Engineer: The target is secreted protein Hcp from Enterobacterales.

Target sequence: MAIPGYMLLTDDAGNNIKGSVKVKDRENQIEVLGLYHNVSYNSDLHNGRALSKRQHRPFLIEKEIDASSVFLYKALSTGGTFRKATIDLYRINDAGQEEIYFTITLEAVKVVTVFSLMHDVKEAYHEKQGHLELVLLRYEKITWHYRDGNVIHTDDWDYRLGA

Starting binder: GRITKEELEALAEEVKYKVERGFSLEEARKLREEVAQLGEQSEKQEDYDAEDQLFVLWVLLDLYIQRNQ

The predicted pose of the binder on its target:
């Protein structure tokens, strides 16, 4: 994972939730180390109908514990909704500079799970130390944006109908 | 049958414990497959809460395997 993703999280009042990123032009965002999302469709073998009602699965991110973690736990425990989560993915362009090439926007975001772990230093000697969180998010709307050529798609999905 | 809440919690605790202290890749791959099968079963049963929790466990095991091979 050469370049992490960066998430800007906005509460229901439109205020940005501060993360701990210090990188110029990305200050206070949330560093995303891994991103796991599956949109799939199962068919009934007899008539081609879906075996499951759900086409969108929750969106899973990997991050380290940072300033945003308390806000995520608060949302989980209170059932709170974030207005928006914007995740920018970067690549190295022909000039050797980092540029956004792909943006994912989730709207009406609910935290489903915060799964935290801390590796045992003595048993995980050969593994990088870190206090990691896997954060599972549900959403009502998702937008995918490939910047080169401005290719955009938005899908409205009511997570209550799919879950 | 359907995975109970208690069984799912016990599985999550087992996965967390093993990943945090480390365990063999052979055991990790076996556990990842078991979690994947439970996730498929939960999806077919429309137990989406269980499916979502099992997905988190699957990803945790997958990351562990990739980072320790």
């Amino acid at each position: 994972m050469a370049i992490p993703g960066y998430m800007l999280l906005t509460d229901d009042a439109g205020n940005n939730i501060k993360g701990s990123v210090k990188v110029k032009d990305r200050e206070n965002q949330i560093e995303v180390l891994g991103l796991y999302h599956n949109v799939s469709y199962n068919s009934d073998l007899h008539n081609g109908r879906a075996l499951s009602k759900r086409q969108h699965r929750p969106f899973l991110i990997e991050k380290e514990i940072d300033a945003s973690s308390v806000f995520l736990y608060k949302a989980l425990s209170t059932g709170g909704t974030f207005r928006k989560a914007t995740i920018d993915l970067y690549r190295i362009n022909d000039a050797g500079q980092e540029e956004i090439y792909f943006t994912i926007t989730l709207e009406a975001v609910k935290v489903v799970t915060v799964f935290s772990l801390m590796h045992d230093v003595k048993e995980a000697y050969h593994e990088k130390q870190g206090h990691l969180e896997l954060v599972l998010l549900r959403y009502e709307k998702i937008t995918w944006h490939y910047r080169d050529g401005n290719v955009i798609h938005t899908d409205d999905w009511d997570y209550r109908l799919g879950a | 049958g359907r995975i109970t809440k208690e069984e799912l919690e016990a599985l999550a605790e087992e996965v967390k414990y093993k990943v945090e202290r480390g365990f063999s890749l052979e055991e990790a791959r076996k556990l990842r497959e078991e979690v994947a099968q439970l996730g498929e079963q939960s999806e077919k049963q429309e137990d989406y809460d269980a499916e979502d929790q099992l997905f988190v466990l699957w990803v945790l095991l997958d990351l562990y395997i990739q980072r320790n091979q």

Every structure and binding outcome here is a computed prediction, with no measurement behind it.

The first design combines E20Q and R67Y in the binder. E20 rests against target L117 and M118 and hydrogen-bonds to the backbone of M118 and D120, while R67 forms a salt bridge with target E62. What happens?

Analyst: Predicted binding is much weaker. Q20 keeps only the L117 contact, and Y67 trades the salt bridge for packing against target Y125. Binder K16 also loses its bond to the target's S116 backbone. The lost polar links probably matter, though the two substitutions can't be separated.

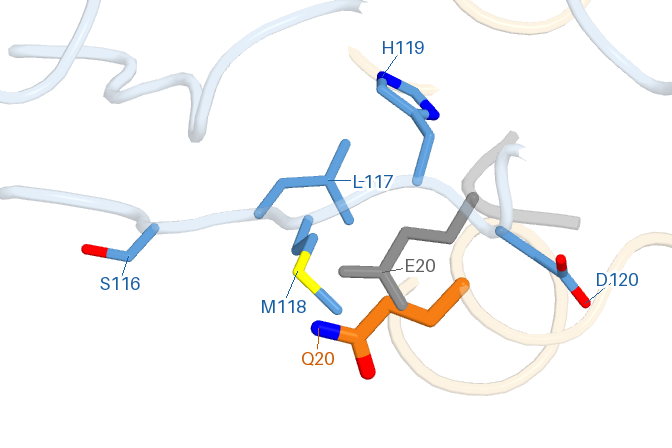
E20Q beside target S116 through D120, with the old side chain gray, the new one orange and target residues blue. Throughout, dashed lines are the polar contacts of just the one model drawn; the text counts only contacts that most of the models share.

Engineer: What about E20I alone, at that same glutamate?

Analyst: Predicted affinity decreases. I20 touches target L117, but the links to M118 and D120 disappear. A hydrocarbon side chain cannot accept a hydrogen bond from the target's backbone, which may explain the cost.

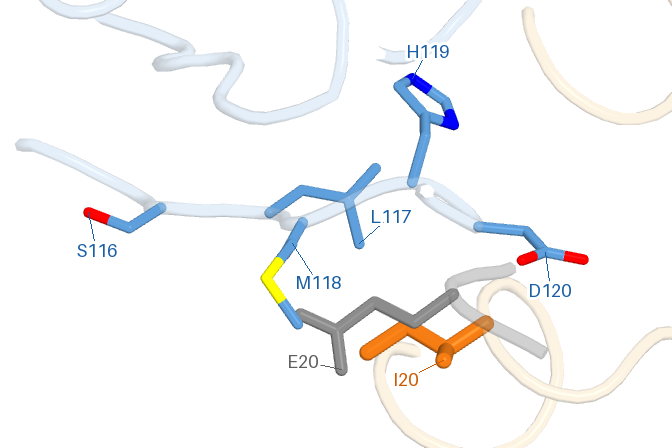
E20I with target residues S116 through D120.

Engineer: In the binder's third helix, V59 lies against target Y36 and L60. How does V59T fare?

Analyst: It outperforms the start in silico and becomes the working design. T59 touches the same residues. Threonine keeps valine's branched shape and adds a hydroxyl, but the contacts don't explain the gain.

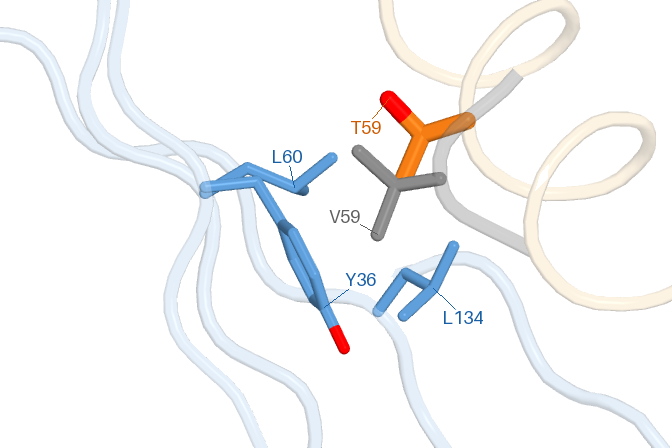
V59T with target Y36, L60 and L134.

Engineer: Next come Y48W and L60A. Binder Y48 now only grazes target R138, while the binder's L60 contacts target F115, L117 and L134.

Analyst: This is expected to be a stronger binder, so both substitutions enter the working design. W48 just brushes target R138 and A163, and A60 touches only F115. Perhaps leucine crowded that patch, but this pair alone can't show which change helps.

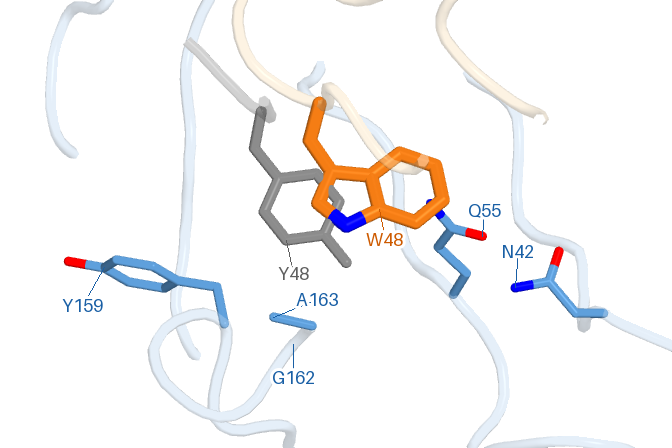
Y48W with target N42, Q55, Y159, G162 and A163.

Engineer: Binder G22 sits in a loop, with no lasting target contact. What does G22P do?

Analyst: Predicted affinity is essentially unchanged, and glycine stays. P22 reaches target E123, but that contact and a presumably stiffer loop bring no evident benefit.

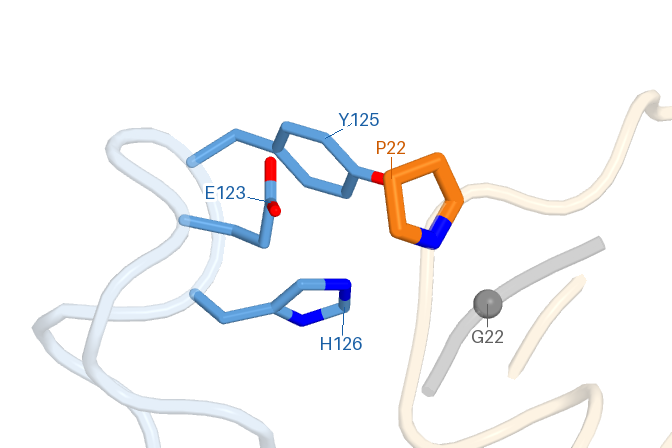
G22P with target E123, Y125 and H126.

Engineer: And Q53W? The glutamine, in the binder's third helix, hydrogen-bonds to target T113.

Analyst: That is expected to reduce affinity. W53 lies against target T113 and F115, without the hydrogen bond. The threonine hydroxyl seems better served by a flexible polar partner than by a bulky ring.

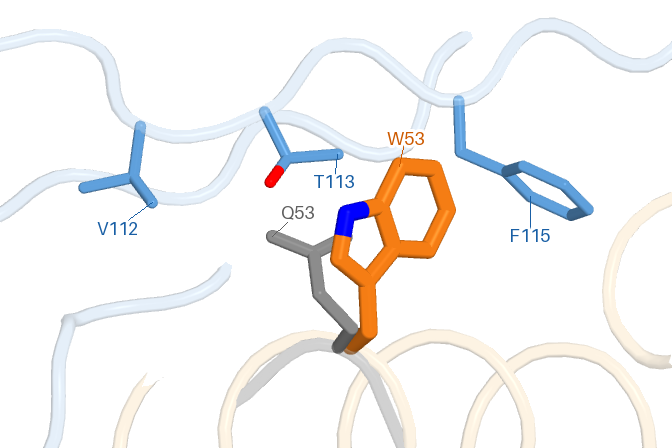
Q53W with target V112, T113 and F115.

Engineer: Suppose Q53W comes with L63M. Binder L63 leans on target Y36.

Analyst: The pair underperforms the working design in silico. W53 again gives up the T113 bond, and M63 moves from Y36 to target E62 and L134. Since Q53W is unfavorable alone, all we learn about methionine is that it doesn't rescue it.

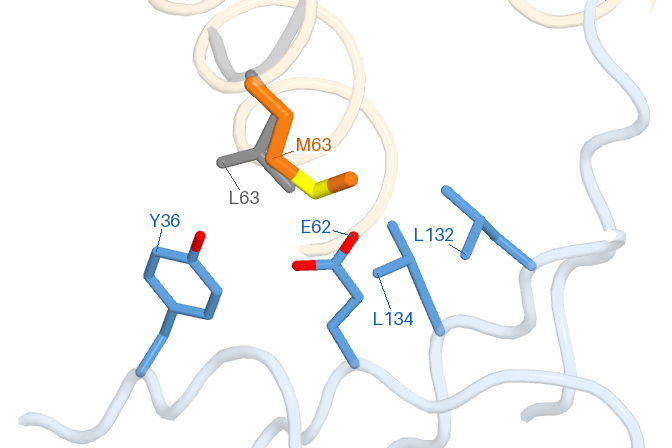
L63M with target Y36, E62, L132 and L134.

Engineer: Now A12L with A60L. Binder A12, in the first helix, skims target F115, and A60 rests against the same ring.

Analyst: Predicted binding is far weaker. Both leucines contact F115, and the one at 60 regains target L117 and L134, but binder V19 loses its own contact with L117. Added bulk around F115 may keep the first helix from seating well, and either leucine could be responsible.

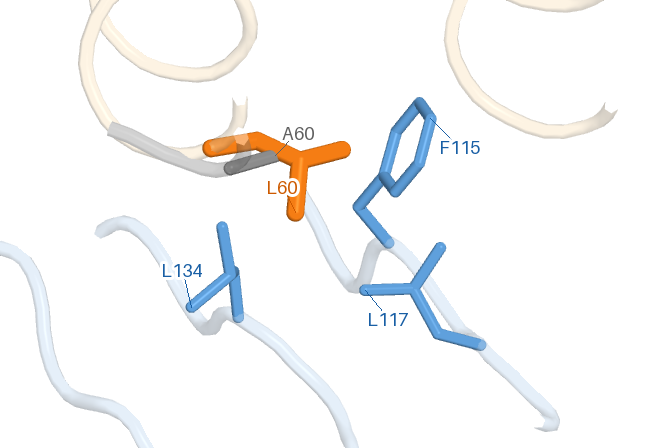
A60L with target F115, L117 and L134.

Engineer: How about K16Y and E46D? Binder K16 lies along target F115 and bonds to the S116 backbone. E46, in a binder loop, hardly reaches target A163.

Analyst: Predicted affinity drops sharply. Y16 contacts F115 and S116 without the hydrogen bond, and D46 has no stable partner. Binder E20 loses its L117 contact and swaps its side-chain bond to M118 for a backbone one, while binder E43 loses its salt bridge to target R57. I suspect the lysine, though two things changed.

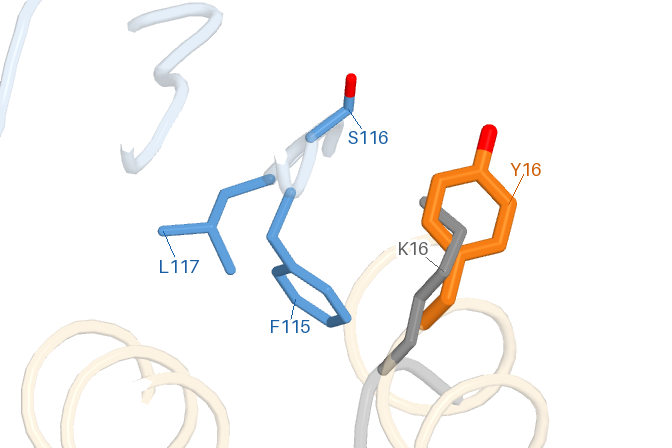
K16Y with target F115, S116 and L117.

Engineer: K16I with E20R changes both first-helix residues that bond to the target's backbone from S116 to D120. What follows?

Analyst: It is expected to be a much weaker binder. I16 keeps only the F115 contact, and R20 only the backbone bond to D120. The target's exposed backbone apparently wants a donor at 16 and an acceptor at 20, and these side chains supply neither in the right place.

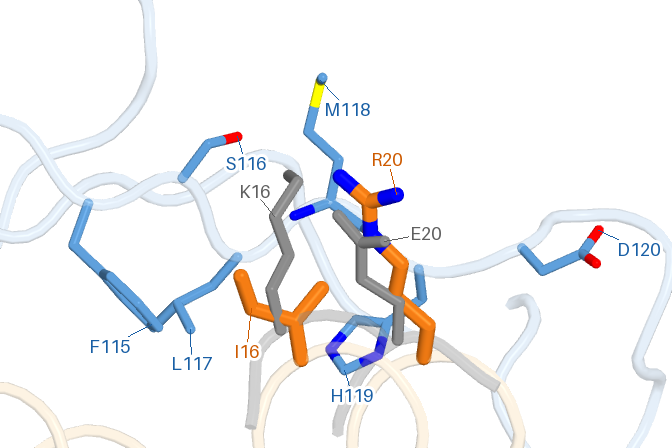
K16I and E20R with target F115 through D120.

Engineer: W48Y restores the binder's tyrosine, where tryptophan makes only glancing contact with target R138 and A163.

Analyst: Predicted binding is stronger, and this becomes the working design. Y48 settles against target R54, plausibly because an aromatic ring pairs well with arginine and the smaller ring fits better. This also points to L60A as the source of the earlier gain.

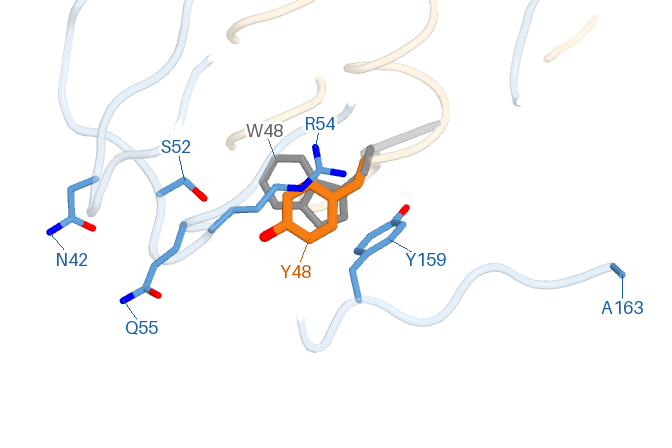
W48Y with target N42, S52, R54, Q55, Y159 and A163.

Engineer: Binder D52 forms salt bridges with target R54 and R138 and touches P58. What about D52M?

Analyst: The substitution is expected to reduce affinity. M52 retains P58 but loses both bridges, and neighboring binder E51 loses its bridge to R54. This arginine-rich patch appears to need a negative charge more than a hydrophobic chain.

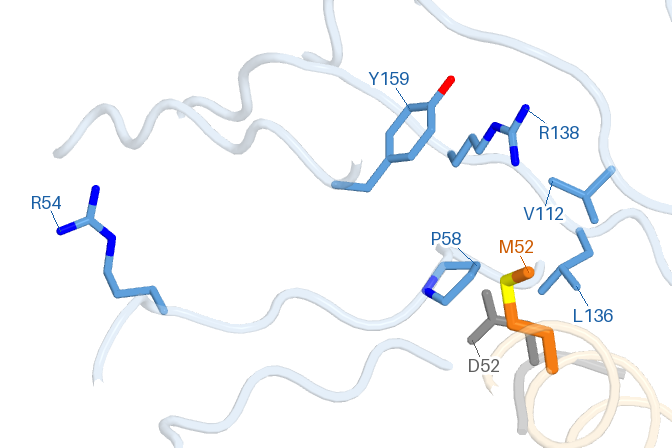
D52M with target R54, P58, V112, L136, R138 and Y159.

Engineer: Take Y48W with T59V. Binder Y48 sits against target R54, and T59 against target Y36 and L60.

Analyst: Predicted affinity decreases. W48 leaves R54 for target A163, while V59 keeps threonine's partners. Each substitution reverses a change that was favorable alone, so both may contribute.

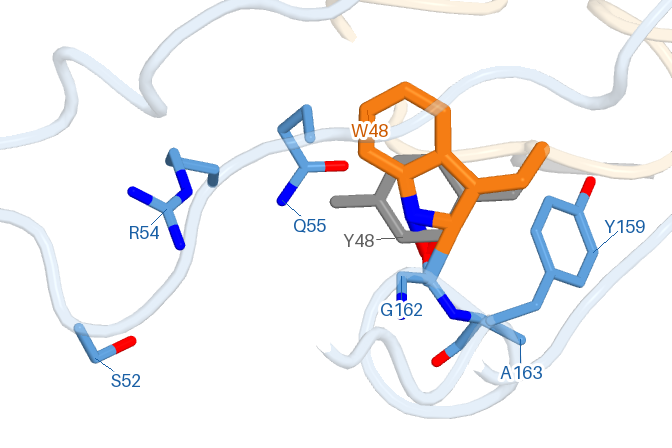
Y48W with target S52, R54, Q55, Y159, G162 and A163.

Engineer: What does E20L do? The binder's glutamate still contacts target L117 and M118 and bonds to the M118 and D120 backbone.

Analyst: It badly underperforms in silico, and the binder shifts on the target. L20 preserves the packing against L117 and M118 but neither hydrogen bond. Binder K16 and V19 also lose bonds, to target S116 and H119. Packing alone seems unable to hold this helix in place.

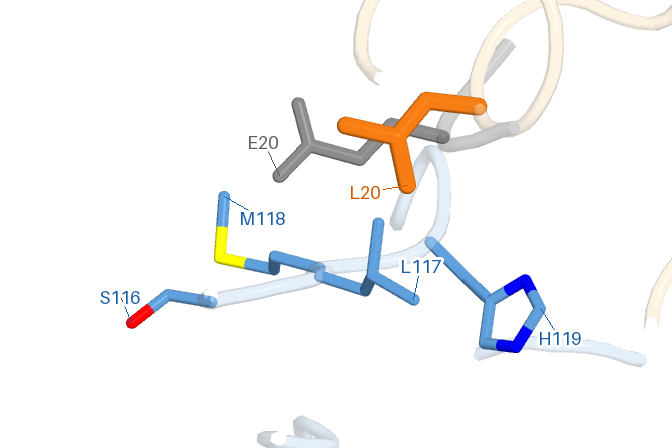
E20L with target S116, L117, M118 and H119.

Engineer: Then Q53H with L63P. Binder Q53 bonds to target T113, and L63 now contacts both target Y36 and E62.

Analyst: Predicted binding is much weaker, with the binder displaced. H53 touches T113 without bonding, and P63 scarcely reaches Y36. Proline probably distorts the third helix, although the lost hydrogen bond could add to the damage.

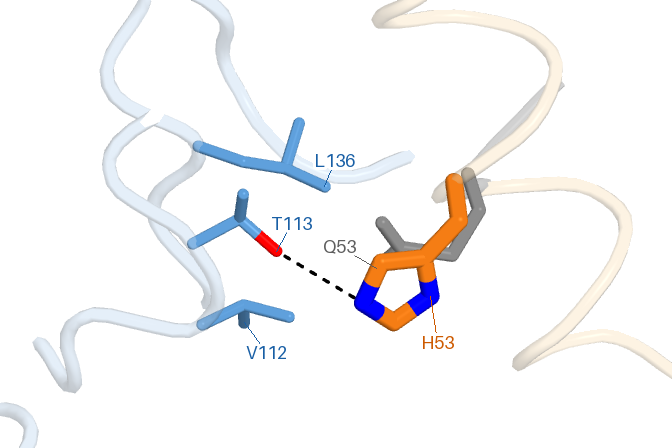
Q53H with target V112, T113 and L136.

Engineer: And L63N by itself, in place of that leucine against target Y36 and E62?

Analyst: Predicted affinity falls steeply. N63 gains a hydrogen bond to E62 but gives up Y36. The new bond apparently can't make up for losing nonpolar contact with the tyrosine ring.

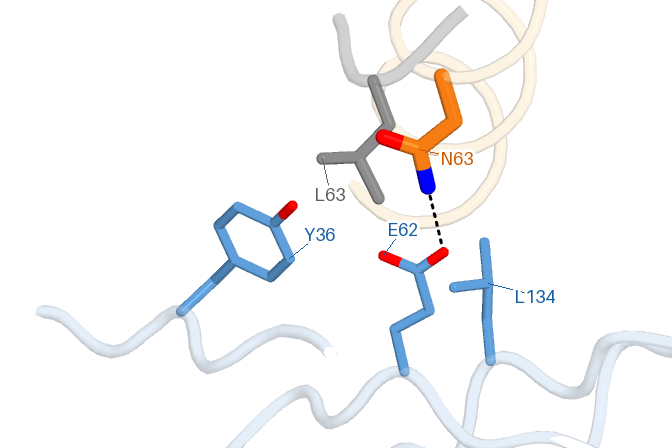
L63N with target Y36, E62 and L134.

Engineer: Consider L63W at the same spot, together with E40D. Binder E40, in the second helix, has no persistent target partner.

Analyst: This is expected to be a far weaker binder. D40 has no partner either, while W63 bonds to target E62 and contacts L132 instead of Y36. The binder moves, and its Y48 and E51 lose hold of target R54. Tryptophan's bulk is the likelier cause, though it isn't isolated here.

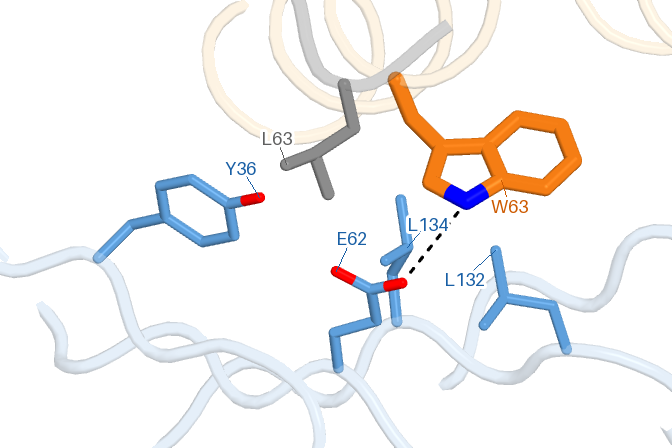
L63W with target Y36, E62, L132 and L134.

Engineer: What about K16E? In the working design, the binder's lysine lies on target F115 and bonds to both the backbone and side chain of S116.

Analyst: It is expected to reduce affinity greatly. E16 keeps F115 but loses both bonds. The binder slips, separating its E20 from target L117 and the M118 backbone. Glutamate cannot donate to a backbone carbonyl, and like tyrosine and isoleucine here, it seems to unsettle the neighboring contacts too.

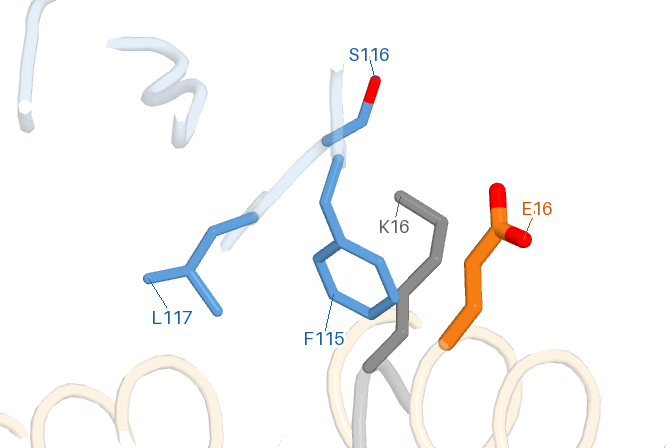
K16E with target F115, S116 and L117.

Engineer: How does E40Q with F55L fare? Binder E40 has no regular contact, while F55 presses against target Y36 and L60.

Analyst: Predicted binding is far weaker. Q40 stays unengaged, and L55 loses Y36 and only grazes target L60. Binder E51 also loses its bridge to target R54. Leucine probably fails to fill the space the ring occupied, though E40Q can't be ruled out.

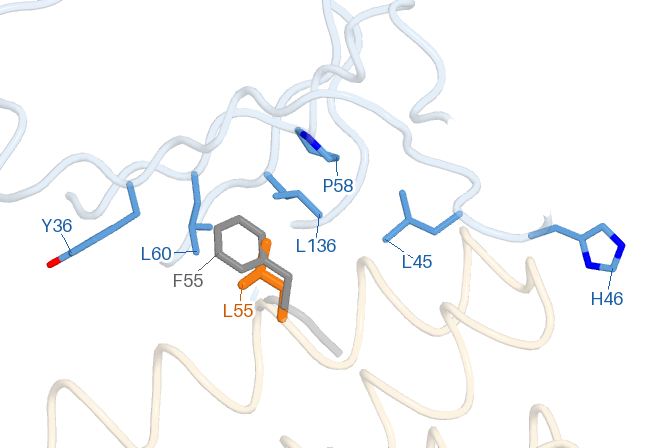
F55L with target Y36, L45, H46, P58, L60 and L136.

Engineer: Which design comes out best overall?

Analyst: The one carrying V59T and L60A, with tyrosine restored at 48. Its modelled interface is confident, and it is expected to be a much stronger binder than the start.

Final binder: GRITKEELEALAEEVKYKVERGFSLEEARKLREEVAQLGEQSEKQEDYDAEDQLFVLWTALDLYIQRNQ

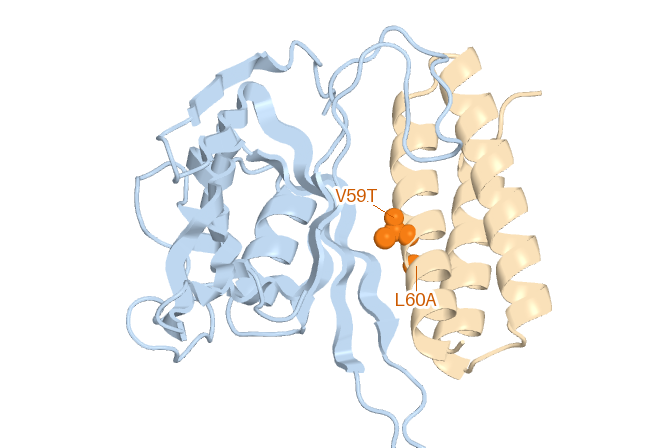
The final complex, with the target pale blue, the binder pale orange and the side chains that differ from the start as orange spheres.

Engineer: So what does this target want from a binder?

Analyst: The predictions favor three features. First, the binder's first helix should hydrogen-bond to the target's S116 to D120 stretch, with lysine donating at 16 and glutamate accepting at 20, supported by V19 against target L117.

Second, the third helix should fit the hydrophobic face around target Y36, L60, F115 and L134 without crowding it. That means aromatic F55, medium-sized L63, and small T59 and A60 on the binder, with V56 and L57 lying against F115 and Q53 bonding to target T113.

Third, the target's R54, R57 and R138 suit acidic partners. Binder D52 has the direct evidence, with E43 and E51 alongside and Y48 against R54. Binder R67 pairs with target E62, though it is never changed alone.

The predictions argue against trading these hydrogen bonds or salt bridges for hydrophobic contact, adding bulk near target F115, placing tryptophan at binder position 48, or putting a polar, oversized or helix-breaking residue at 63.